This site poses a mixed chemical problem. Exposed nonpolar side chains lie among lysines, arginines, serines and open backbone groups, so a binder must cover greasy surface while satisfying the polar atoms beside it. The target is a bacterial restriction endonuclease, or possibly one domain of it.

Target sequence: MLERIKTLPGFPQKINYLRKIDPFVFEELLLEGFEAHGFRTIRNKRYTGDGGIDGQVIIGKYRYLIQAKRYRGHIALQHVQEFEKLLKRHNCRGLFCHTGKTGAGSKSVSIASERMEIISGQRLIDLLTPGSSFTIATAPQTMMALLNKSNFC

The starting binder has two helices joined by an aspartate-rich stretch.

Starting sequence: MLSKKEKKIAKKIAKILMGIITFIYMKELKITFMIEDDDDYDDDDDDDDDDDDDDKKNAKLKKIYKKILKILFKTRAKAMKIYMKIKKLLQ

Modelled complex:
């Protein structure tokens, strides 16, 4: 599935493709993307949340819940807030992945959150591009890179 | 030459300081990603109007967060300088 995205000439074509595919195909593409970057995934769609959790990825010691939404315009602030509440209830981290535009309110929620990140735009395409650089701000690997540069005794 | 008690206190301070540095860096990354995620293409075939957010609001937010990034970077740089001084004392 990731190979179809690779054949498209650039960002606009890739994002438009993601907006048009079946929602379940989009969910599966995300999980394939994480696996291609070396992460372990969990495909149990019957996860006992009420928020439509679309899968899970293990990053370091942490379980990240994945929510995948296809948008053409700005994402709904309400959906972002609901996801943050779900993550708090389950004491989990989470990745809100979408094909739309992230509005000012949703950006503020993501920046303030210690457990949730929004993945969109070029970062979404990088996730779906094996071999590209892909970074999660809350991930332990990011923290380890900072600590190694500090030469911590 | 630090005493045994002074080394213990310095190690505790260094641990706290590194925690603060890593937290600030994480916030710097989150802000950077949100500013750069405004790089959505201007798509003529996907011409839905925005529901609840204004492009003008995003431009204002971007300006504010760029100022916050400068403050966070300066704060992390100061914290790192102090951390490195403590680390030299522990050698």
């Amino acid at each position: 599935m990731l190979e179809r995205i690779k054949t498209l000439p650039g960002f606009p074509q890739k994002i438009n493709y993601l907006r048009k595919i079946d929602p379940f195909v989009f969910e599966e593409l995300l999980l394939e993307g994480f696996e291609a970057h070396g992460f372990r995934t969990i495909r149990n769609k019957r996860y006992t949340g009420d928020g439509g959790i679309d899968g899970q990825v293990i990053i370091g010691k942490y379980r990240y819940l994945i929510q995948a939404k296809r948008y053409r315009g700005h994402i709904a602030l309400q959906h972002v807030q609901e996801f943050e509440k779900l993550l708090k209830r389950h004491n989990c981290r989470g990745l809100f992945c979408h094909t739309g535009k992230t509005g000012a309110g949703s950006k503020s929620v993501s920046i303030a959150s210690e457990r949730m990140e929004i993945i969109s735009g070029q970062r979404l395409i990088d996730l779906l591009t094996p071999g590209s650089s892909f970074t999660i701000a809350t991930a332990p690997q990011t923290m380890m890179a900072l600590l190694n540069k500090s030469n911590f005794c | 030459m630090l005493s045994k008690k002074e080394k213990k206190i310095a190690k505790k301070i260094a641990k706290i300081l590194m925690g603060i540095i890593t937290f600030i860096y994480m916030k710097e990354l989150k802000i950077t990603f949100m500013i750069e995620d405004d790089d959505d293409y201007d798509d003529d075939d996907d011409d839905d109007d925005d529901d609840d957010d204004d492009d003008k609001k995003n431009a204002k937010l971007k300006k504010i967060y760029k100022k916050i990034l400068k403050i966070l970077f300066k704060t992390r740089a100061k914290a790192m300088k102090i951390y490195m001084k403590i680390k030299k004392l522990l050698q």

All structures here are computed, and every effect on binding is a call made from the modelled interface, not a measurement.

## Mutant 1: Y83F

For binding to the target, Y83F is predicted to be inconsequential. The binder's Tyr83, on the second helix, rests against the target's Phe152. Without the hydroxyl, the ring keeps no lasting contact, which suggests that this pairing contributes little. Tyr83 stays.

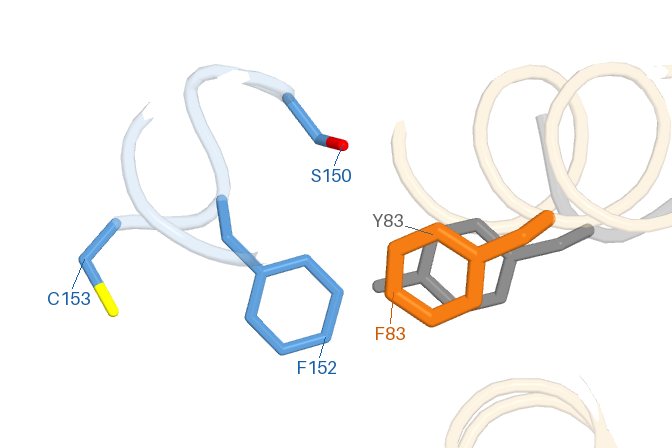
Y83F near the target's Ser150, Phe152 and Cys153, with the old side chain gray, the new one orange and target residues blue. The close-ups each come from a single predicted structure, whose polar contacts are dashed; the text follows the consensus of the predictions, so the two can differ.

## Mutant 2: D50N

The takeaway for D50N is that predicted binding holds steady. Neither residue engages the target consistently from this position in the binder's loop, so removing the charge apparently costs nothing. The edit is not kept.

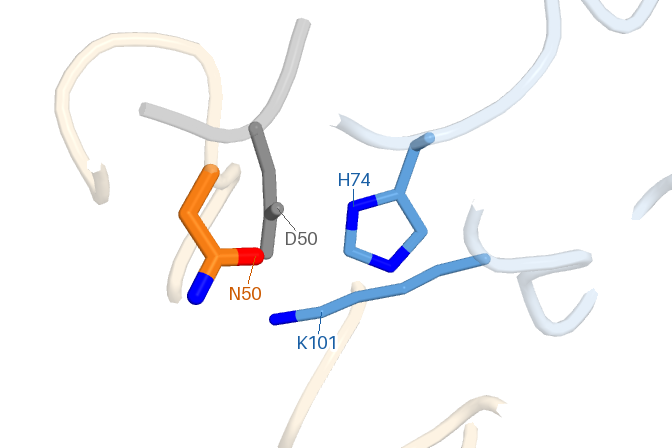
D50N with the target's His74 and Lys101.

## Mutant 3: Y41L

With Y41L, predicted binding is essentially unchanged from the best design so far. The binder's Tyr41, late in the first helix, lies against the target's Phe11 and Ile15. Leucine meets the target's Lys101 instead, while the binder's Asp40 takes up contact with Phe11, perhaps compensating. The starting design remains in place.

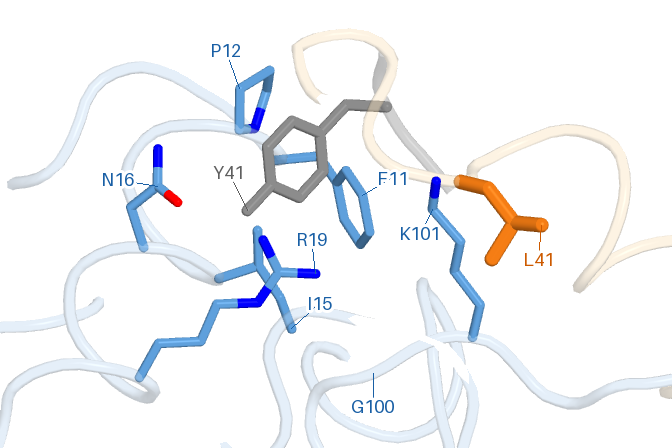
Y41L among the target's Phe11, Ile15, Arg19 and Lys101.

## Mutant 4: K15I/G19A

For binding, K15I/G19A is predicted to be beneficial. Neither first-helix position holds a contact with the target before or after. Further along, the binder's Lys30 gains contact with the target's Glu117, and the binder's Asp37 adds hydrogen bonds to the target's Thr102 and, through its own backbone, Lys107. Alanine favors a helix more than glycine does, so a steadier helix is plausible, though neither edit is tested alone. Both carry forward.

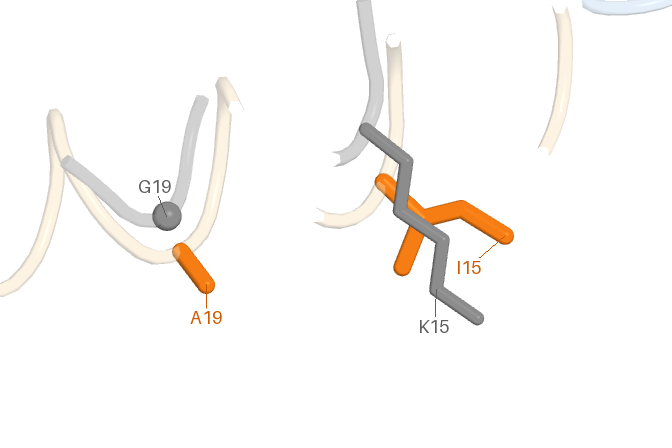
K15I/G19A, with no target residue near enough to draw.

## Mutant 5: L29N/F33D/D39E

The takeaway for L29N/F33D/D39E is that predicted binding deteriorates sharply. The mutant cannot be placed reliably on the target. Previously, the binder's Leu29 and Phe33 cover the target's Ala137, with Phe33 also reaching Arg123 and Thr135. The binder's Asp39 forms a salt bridge with the target's Lys107 and hydrogen bonds to the backbone of Thr102 and Gly103. Making the nonpolar pair polar could be responsible, as could lengthening a closely fitted acid. The edits are dropped.

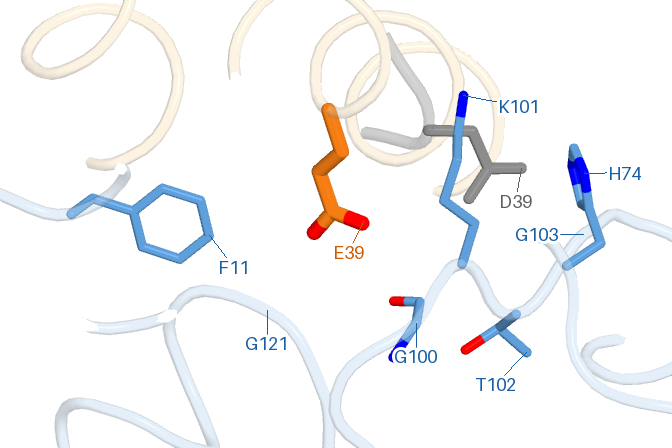
D39E beside the target's Lys101, Thr102 and Gly103.

## Mutant 6: K27P/I31V/D42N/Y83R

With K27P/I31V/D42N/Y83R, predicted binding falls far below the best design so far, and no dependable complex emerges. In the parent, the binder's Lys27 hydrogen bonds to the backbone of the target's Ile111 and Ala112, and the binder's Ile31 leans on Ile111. Proline cannot make those bonds and tends to break helices, while valine has less reach. Both are likelier causes than the edits at binder Asp42 and Tyr83, which have little or no contact. None is kept.

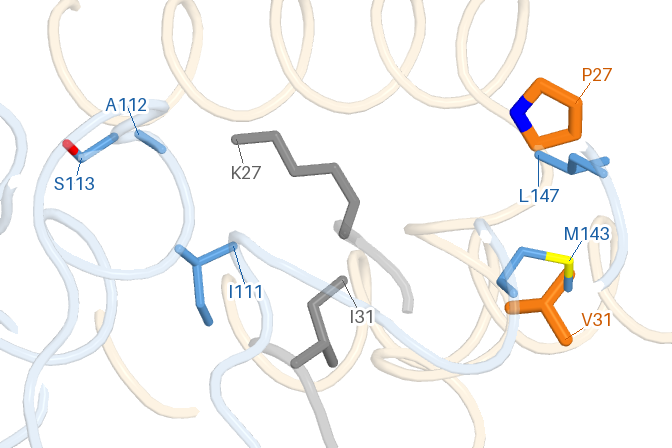
K27P/I31V overlaid on the earlier design's pose, near the target's Ile111, Ala112 and Ser113.

## Mutant 7: M34W/Y41W/D43W

For binding, M34W/Y41W/D43W is predicted to be harmful. The binder's Trp34 still meets the target's Lys107 and Ile111 but lacks Met34's backbone hydrogen bond to Lys107. Trp41 only grazes the target's Phe11 and Lys101, losing the tyrosine's hydrogen bonds to Arg19 and the Gly100 backbone. Trp43 trades a salt bridge with the target's Arg19 for contact with Pro12. The binder's Asp37 also loses hydrogen bonds, though Asp39 gains some. The added bulk seems to disrupt polar pairings, and the mutant is set aside.

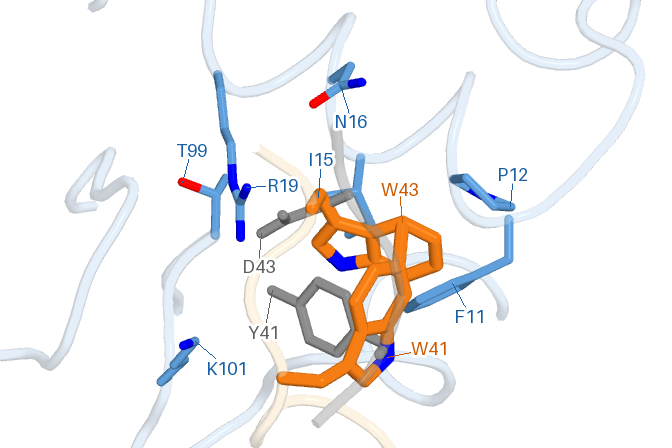
Y41W/D43W with the target's Phe11, Pro12, Arg19 and Lys101.

## Mutant 8: K27A/F33L/D45L/Q91K

The takeaway for K27A/F33L/D45L/Q91K is that predicted binding deteriorates severely. No trustworthy bound arrangement is found. Alanine cannot supply the bonds that binder Lys27 makes to the target's backbone, and leucine lacks the flat ring that binder Phe33 lays against the target's Arg123, Thr135 and Ala137. Binder Asp45 and Gln91 are peripheral, so suspicion falls on the first two edits. All are discarded.

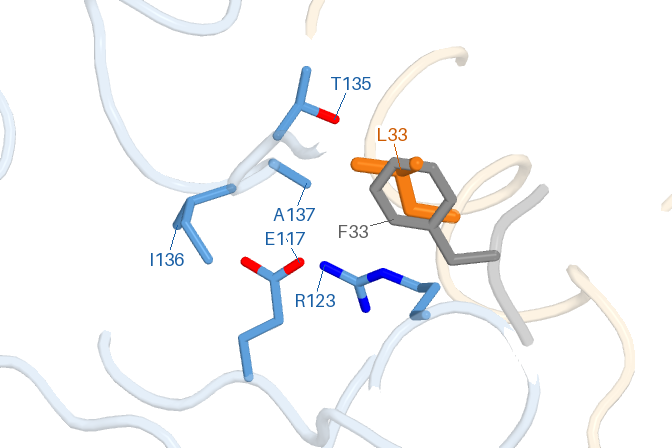
F33L facing the target's Arg123, Thr135 and Ala137.

## Mutant 9: Y41F

With Y41F, predicted binding stays level with the best design so far. The binder's Phe41 gives up hydrogen bonds to the target's Arg19 and Gly100 backbone, but nestles among Phe11, Ile15, Gly100 and Lys101. The hydroxyl therefore looks dispensable, consistent with the leucine result. Tyr41 is retained.

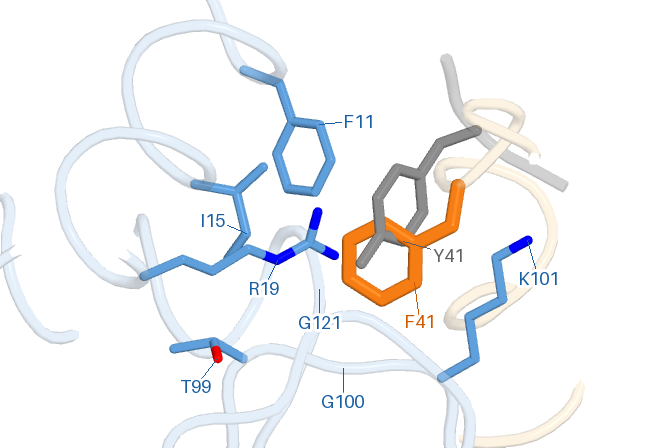
Y41F among the target's Phe11, Ile15, Arg19, Gly100 and Lys101.

## Mutant 10: Y25V/M34D/N58F

For binding, Y25V/M34D/N58F is predicted to be very harmful, leaving the binder's position uncertain. Valine shortens binder Tyr25, which had reached the target's Met143. Aspartate puts a charge where binder Met34 had covered the target's Ile111. Phenylalanine cannot reproduce binder Asn58's hydrogen bond to the target's Ala104 backbone. Any of these could contribute, and none carries forward.

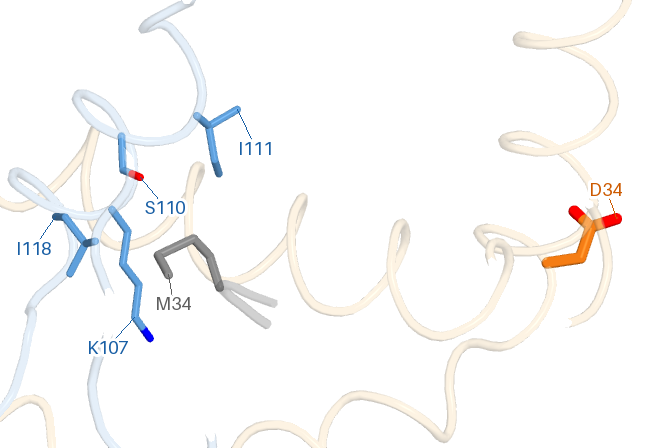
M34D superimposed on the earlier design's pose, with the target's Lys107, Ser110, Ile111 and Ile118.

## Mutant 11: D54E

The takeaway for D54E is that predicted binding improves. Early in the binder's second helix, Asp54 hydrogen bonds to the target's His74. Glutamate gives up that bond but still lies against His74, touches Gly103 and hydrogen bonds to the Ala104 backbone. The charge is the same, so the extra methylene probably helps by extending its reach. The binder's Asn58 also gains a bond to the target's Thr102 backbone, while a few first-helix contacts shift. This becomes the best design so far.

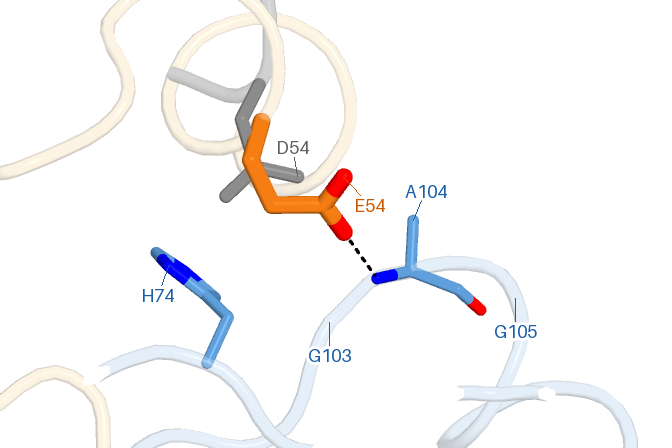
D54E with the target's His74, Gly103, Ala104 and Gly105.

## Mutant 12: Y25E/F33V/A77K

With Y25E/F33V/A77K, predicted binding deteriorates relative to the best design so far. The binder's Tyr25 lies on the target's Thr142 and Leu146, whereas Glu25 finds no stable partner. Val33 keeps the target's Arg123 but misses Thr135 and Ala137. Binder position 77 stays out of contact. Reduced nonpolar coverage is a reasonable explanation, and the edits are not adopted.

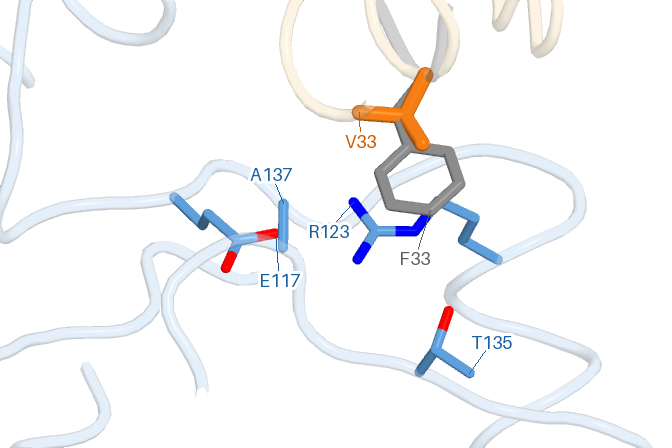
F33V opposite the target's Arg123, Thr135 and Ala137.

## Mutant 13: M34W/L61M/M80L

For binding, M34W/L61M/M80L is predicted to be harmful. The binder's Trp34 spreads onto the target's Thr102 and Ser110 but again lacks the backbone bond to Lys107. On the second helix, Met61 loosens Leu61's hold on the target's Ala104 and Lys107, and Leu80 leaves the target's Phe152 and merely brushes Leu147. The binder's Asn58 loses contacts too. The big ring may pry the second helix away, or that helix's own edits may be responsible. None is kept.

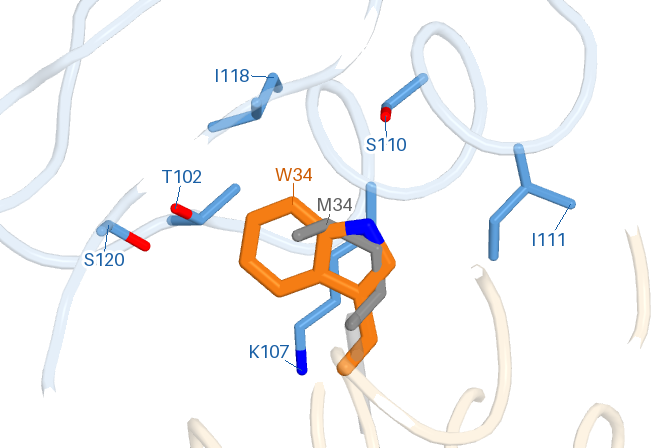
M34W surrounded by the target's Thr102, Lys107, Ser110, Ile111 and Ile118.

## Mutant 14: T22E/D51N/L61F

The takeaway for T22E/D51N/L61F is that predicted binding improves. The binder's Phe61 keeps the leucine's contacts with the target's Ala104 and Lys107 and extends to Ile111. Glu22 meets the target's Met143 as threonine did, and Asn51 remains at the fringe of His74. Broader coverage by the ring is the most visible explanation, although it is not isolated, and the binder's Asn58 loses hydrogen bonds to the target's backbone. All three edits carry forward.

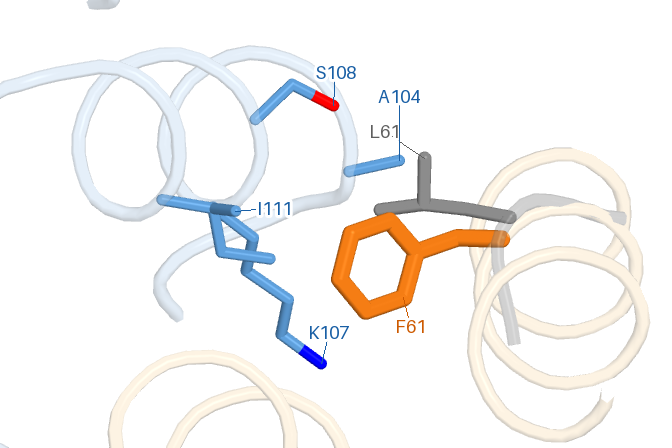
L61F against the target's Ala104, Lys107, Ser108 and Ile111.

## Mutant 15: K27L/F33Y

With K27L/F33Y, predicted binding drops far below the best design so far. The binder's Leu27 hardly reaches the target's Ile111 and cannot bond to the backbone there or at Ala112. Tyr33 keeps the target's Arg123 and Ala137 and forms a hydrogen bond with Thr135. Losing the lysine's amine thus looks the likelier cause, though every mutant lacking Lys27 also carries other edits. The pair is dropped.

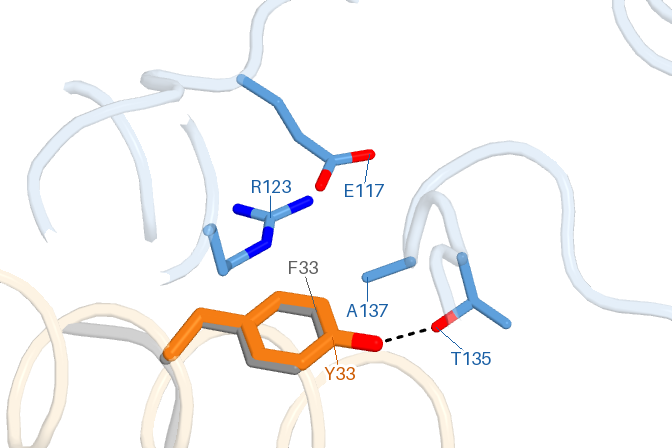
F33Y beside the target's Arg123, Thr135 and Ala137.

## Mutant 16: L29M/M34H/D40L/D44Y

For binding, L29M/M34H/D40L/D44Y is predicted to be beneficial. The binder's Met29 keeps the target's Ala137 and adds Gln141. His34 lacks the methionine's backbone bond, but fits against the target's Lys107, Ile111 and Ile118 and hydrogen bonds to Ser110, suiting a partly polar spot.

Leu40 covers the target's Phe11, Gly121 and Gln122, where aspartate only skimmed Phe11. In the binder's loop, Tyr44 replaces an unengaged aspartate, lying on the target's Phe11 and Pro12 and bonding to Asn16. Together these gains apparently outweigh binder Phe33's lost contacts with the target's Thr135 and Ala137. All four edits are kept.

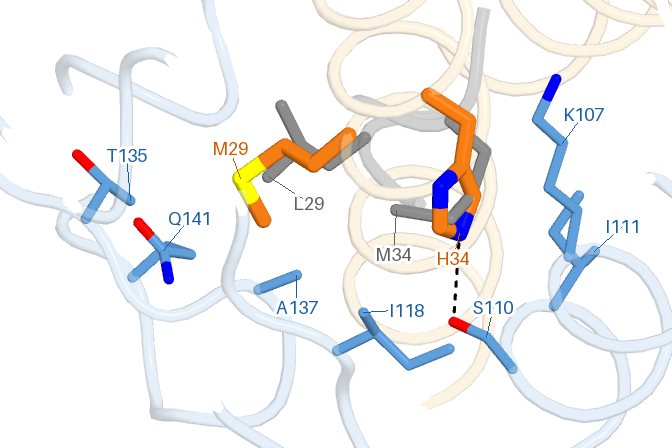
M34H/L29M with the target's Lys107, Ser110, Ile111, Ile118, Ala137 and Gln141.

## Mutant 17: F23W/Y41W/K78I

The takeaway for F23W/Y41W/K78I is that predicted binding holds steady. The binder's Trp23 hydrogen bonds to the target's Glu114, which phenylalanine simply rested against. Trp41 loses the tyrosine's hydrogen bonds but sits among the target's Phe11, Ile15 and Lys101, so tryptophan can evidently fit here. Binder position 78 stays clear of the target. The best design so far stands.

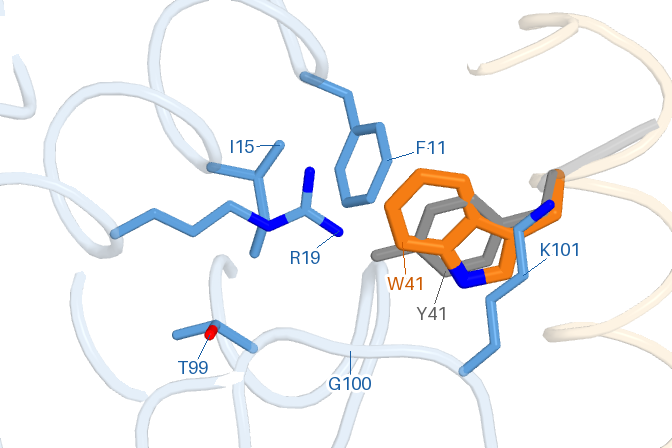
Y41W among the target's Phe11, Ile15, Arg19 and Lys101.

## Mutant 18: E22Y/F23Y/I31Q/D37L

With E22Y/F23Y/I31Q/D37L, predicted binding is much poorer than in the best design so far, and the complex cannot be modelled with confidence. Leucine cannot make binder Asp37's hydrogen bond to the target's Ser120, and glutamine puts a polar group where binder Ile31 met the target's Ile111. The tyrosines also enlarge binder residues that touched the target's Leu146 and Glu114. The causes cannot be separated, and the edits are discarded.

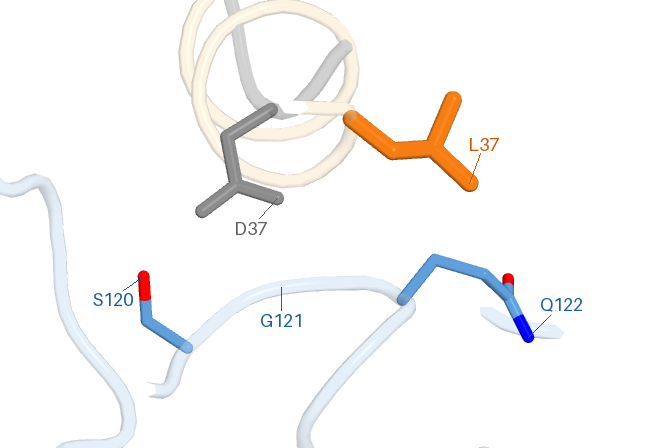
D37L near the target's Ser120, Gly121 and Gln122.

## The resulting design

Mutant 16 is the overall best, carrying K15I/G19A/T22E/L29M/M34H/D40L/D44Y/D51N/D54E/L61F. Its interface is modelled with confidence, and its predicted binding is far better than that of the start.

Final sequence: MLSKKEKKIAKKIAIILMAIIEFIYMKEMKITFHIEDDDLYDDYDDDDDDNDDEDKKNAKFKKIYKKILKILFKTRAKAMKIYMKIKKLLQ

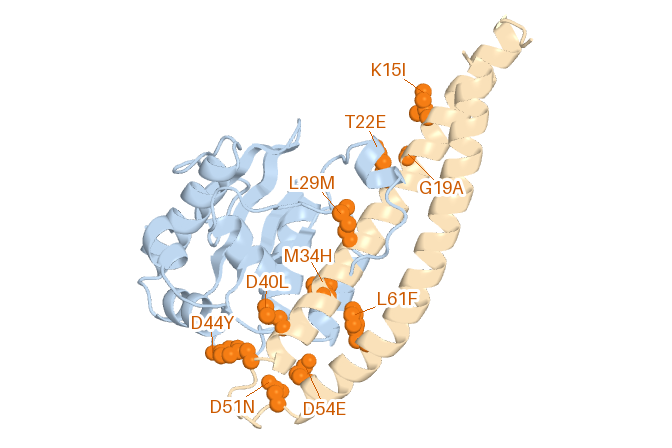
The whole final complex, with the target pale blue, the binder pale orange and side chains that differ from the start as orange spheres.

## What this target wants

The predictions favor a binder that surrounds the target's Ile111 with nonpolar side chains, here Ile31, Phe61 and Tyr65, and anchors them with polar ones. Binder Lys27 and Lys30 donate hydrogen bonds to the target's backbone around Ser110 to Met116. Binder His34 bonds to Ser110, Asp37 to Ser120 and Glu54 to the Ala104 backbone, while Asp38 pairs with Lys107. Glutamate's advantage over aspartate at binder position 54 is the only gain isolated by a single edit.

On the flanks, the predictions favor large, mostly nonpolar residues: binder Leu40 and Tyr44 over the target's Phe11, Tyr25 against Leu146, Met29 against Ala137 and Phe33 against Arg123. Binder position 41 accepts several large side chains, and the edits tried at 50 and 83 alone make little difference.

They argue against replacing binder Lys27 or Phe33, shrinking Tyr25, putting tryptophan or aspartate at 34, and giving up Ile31 or Asp37. These warnings all come from combined edits, so each individual position remains a suspect rather than a proven cause.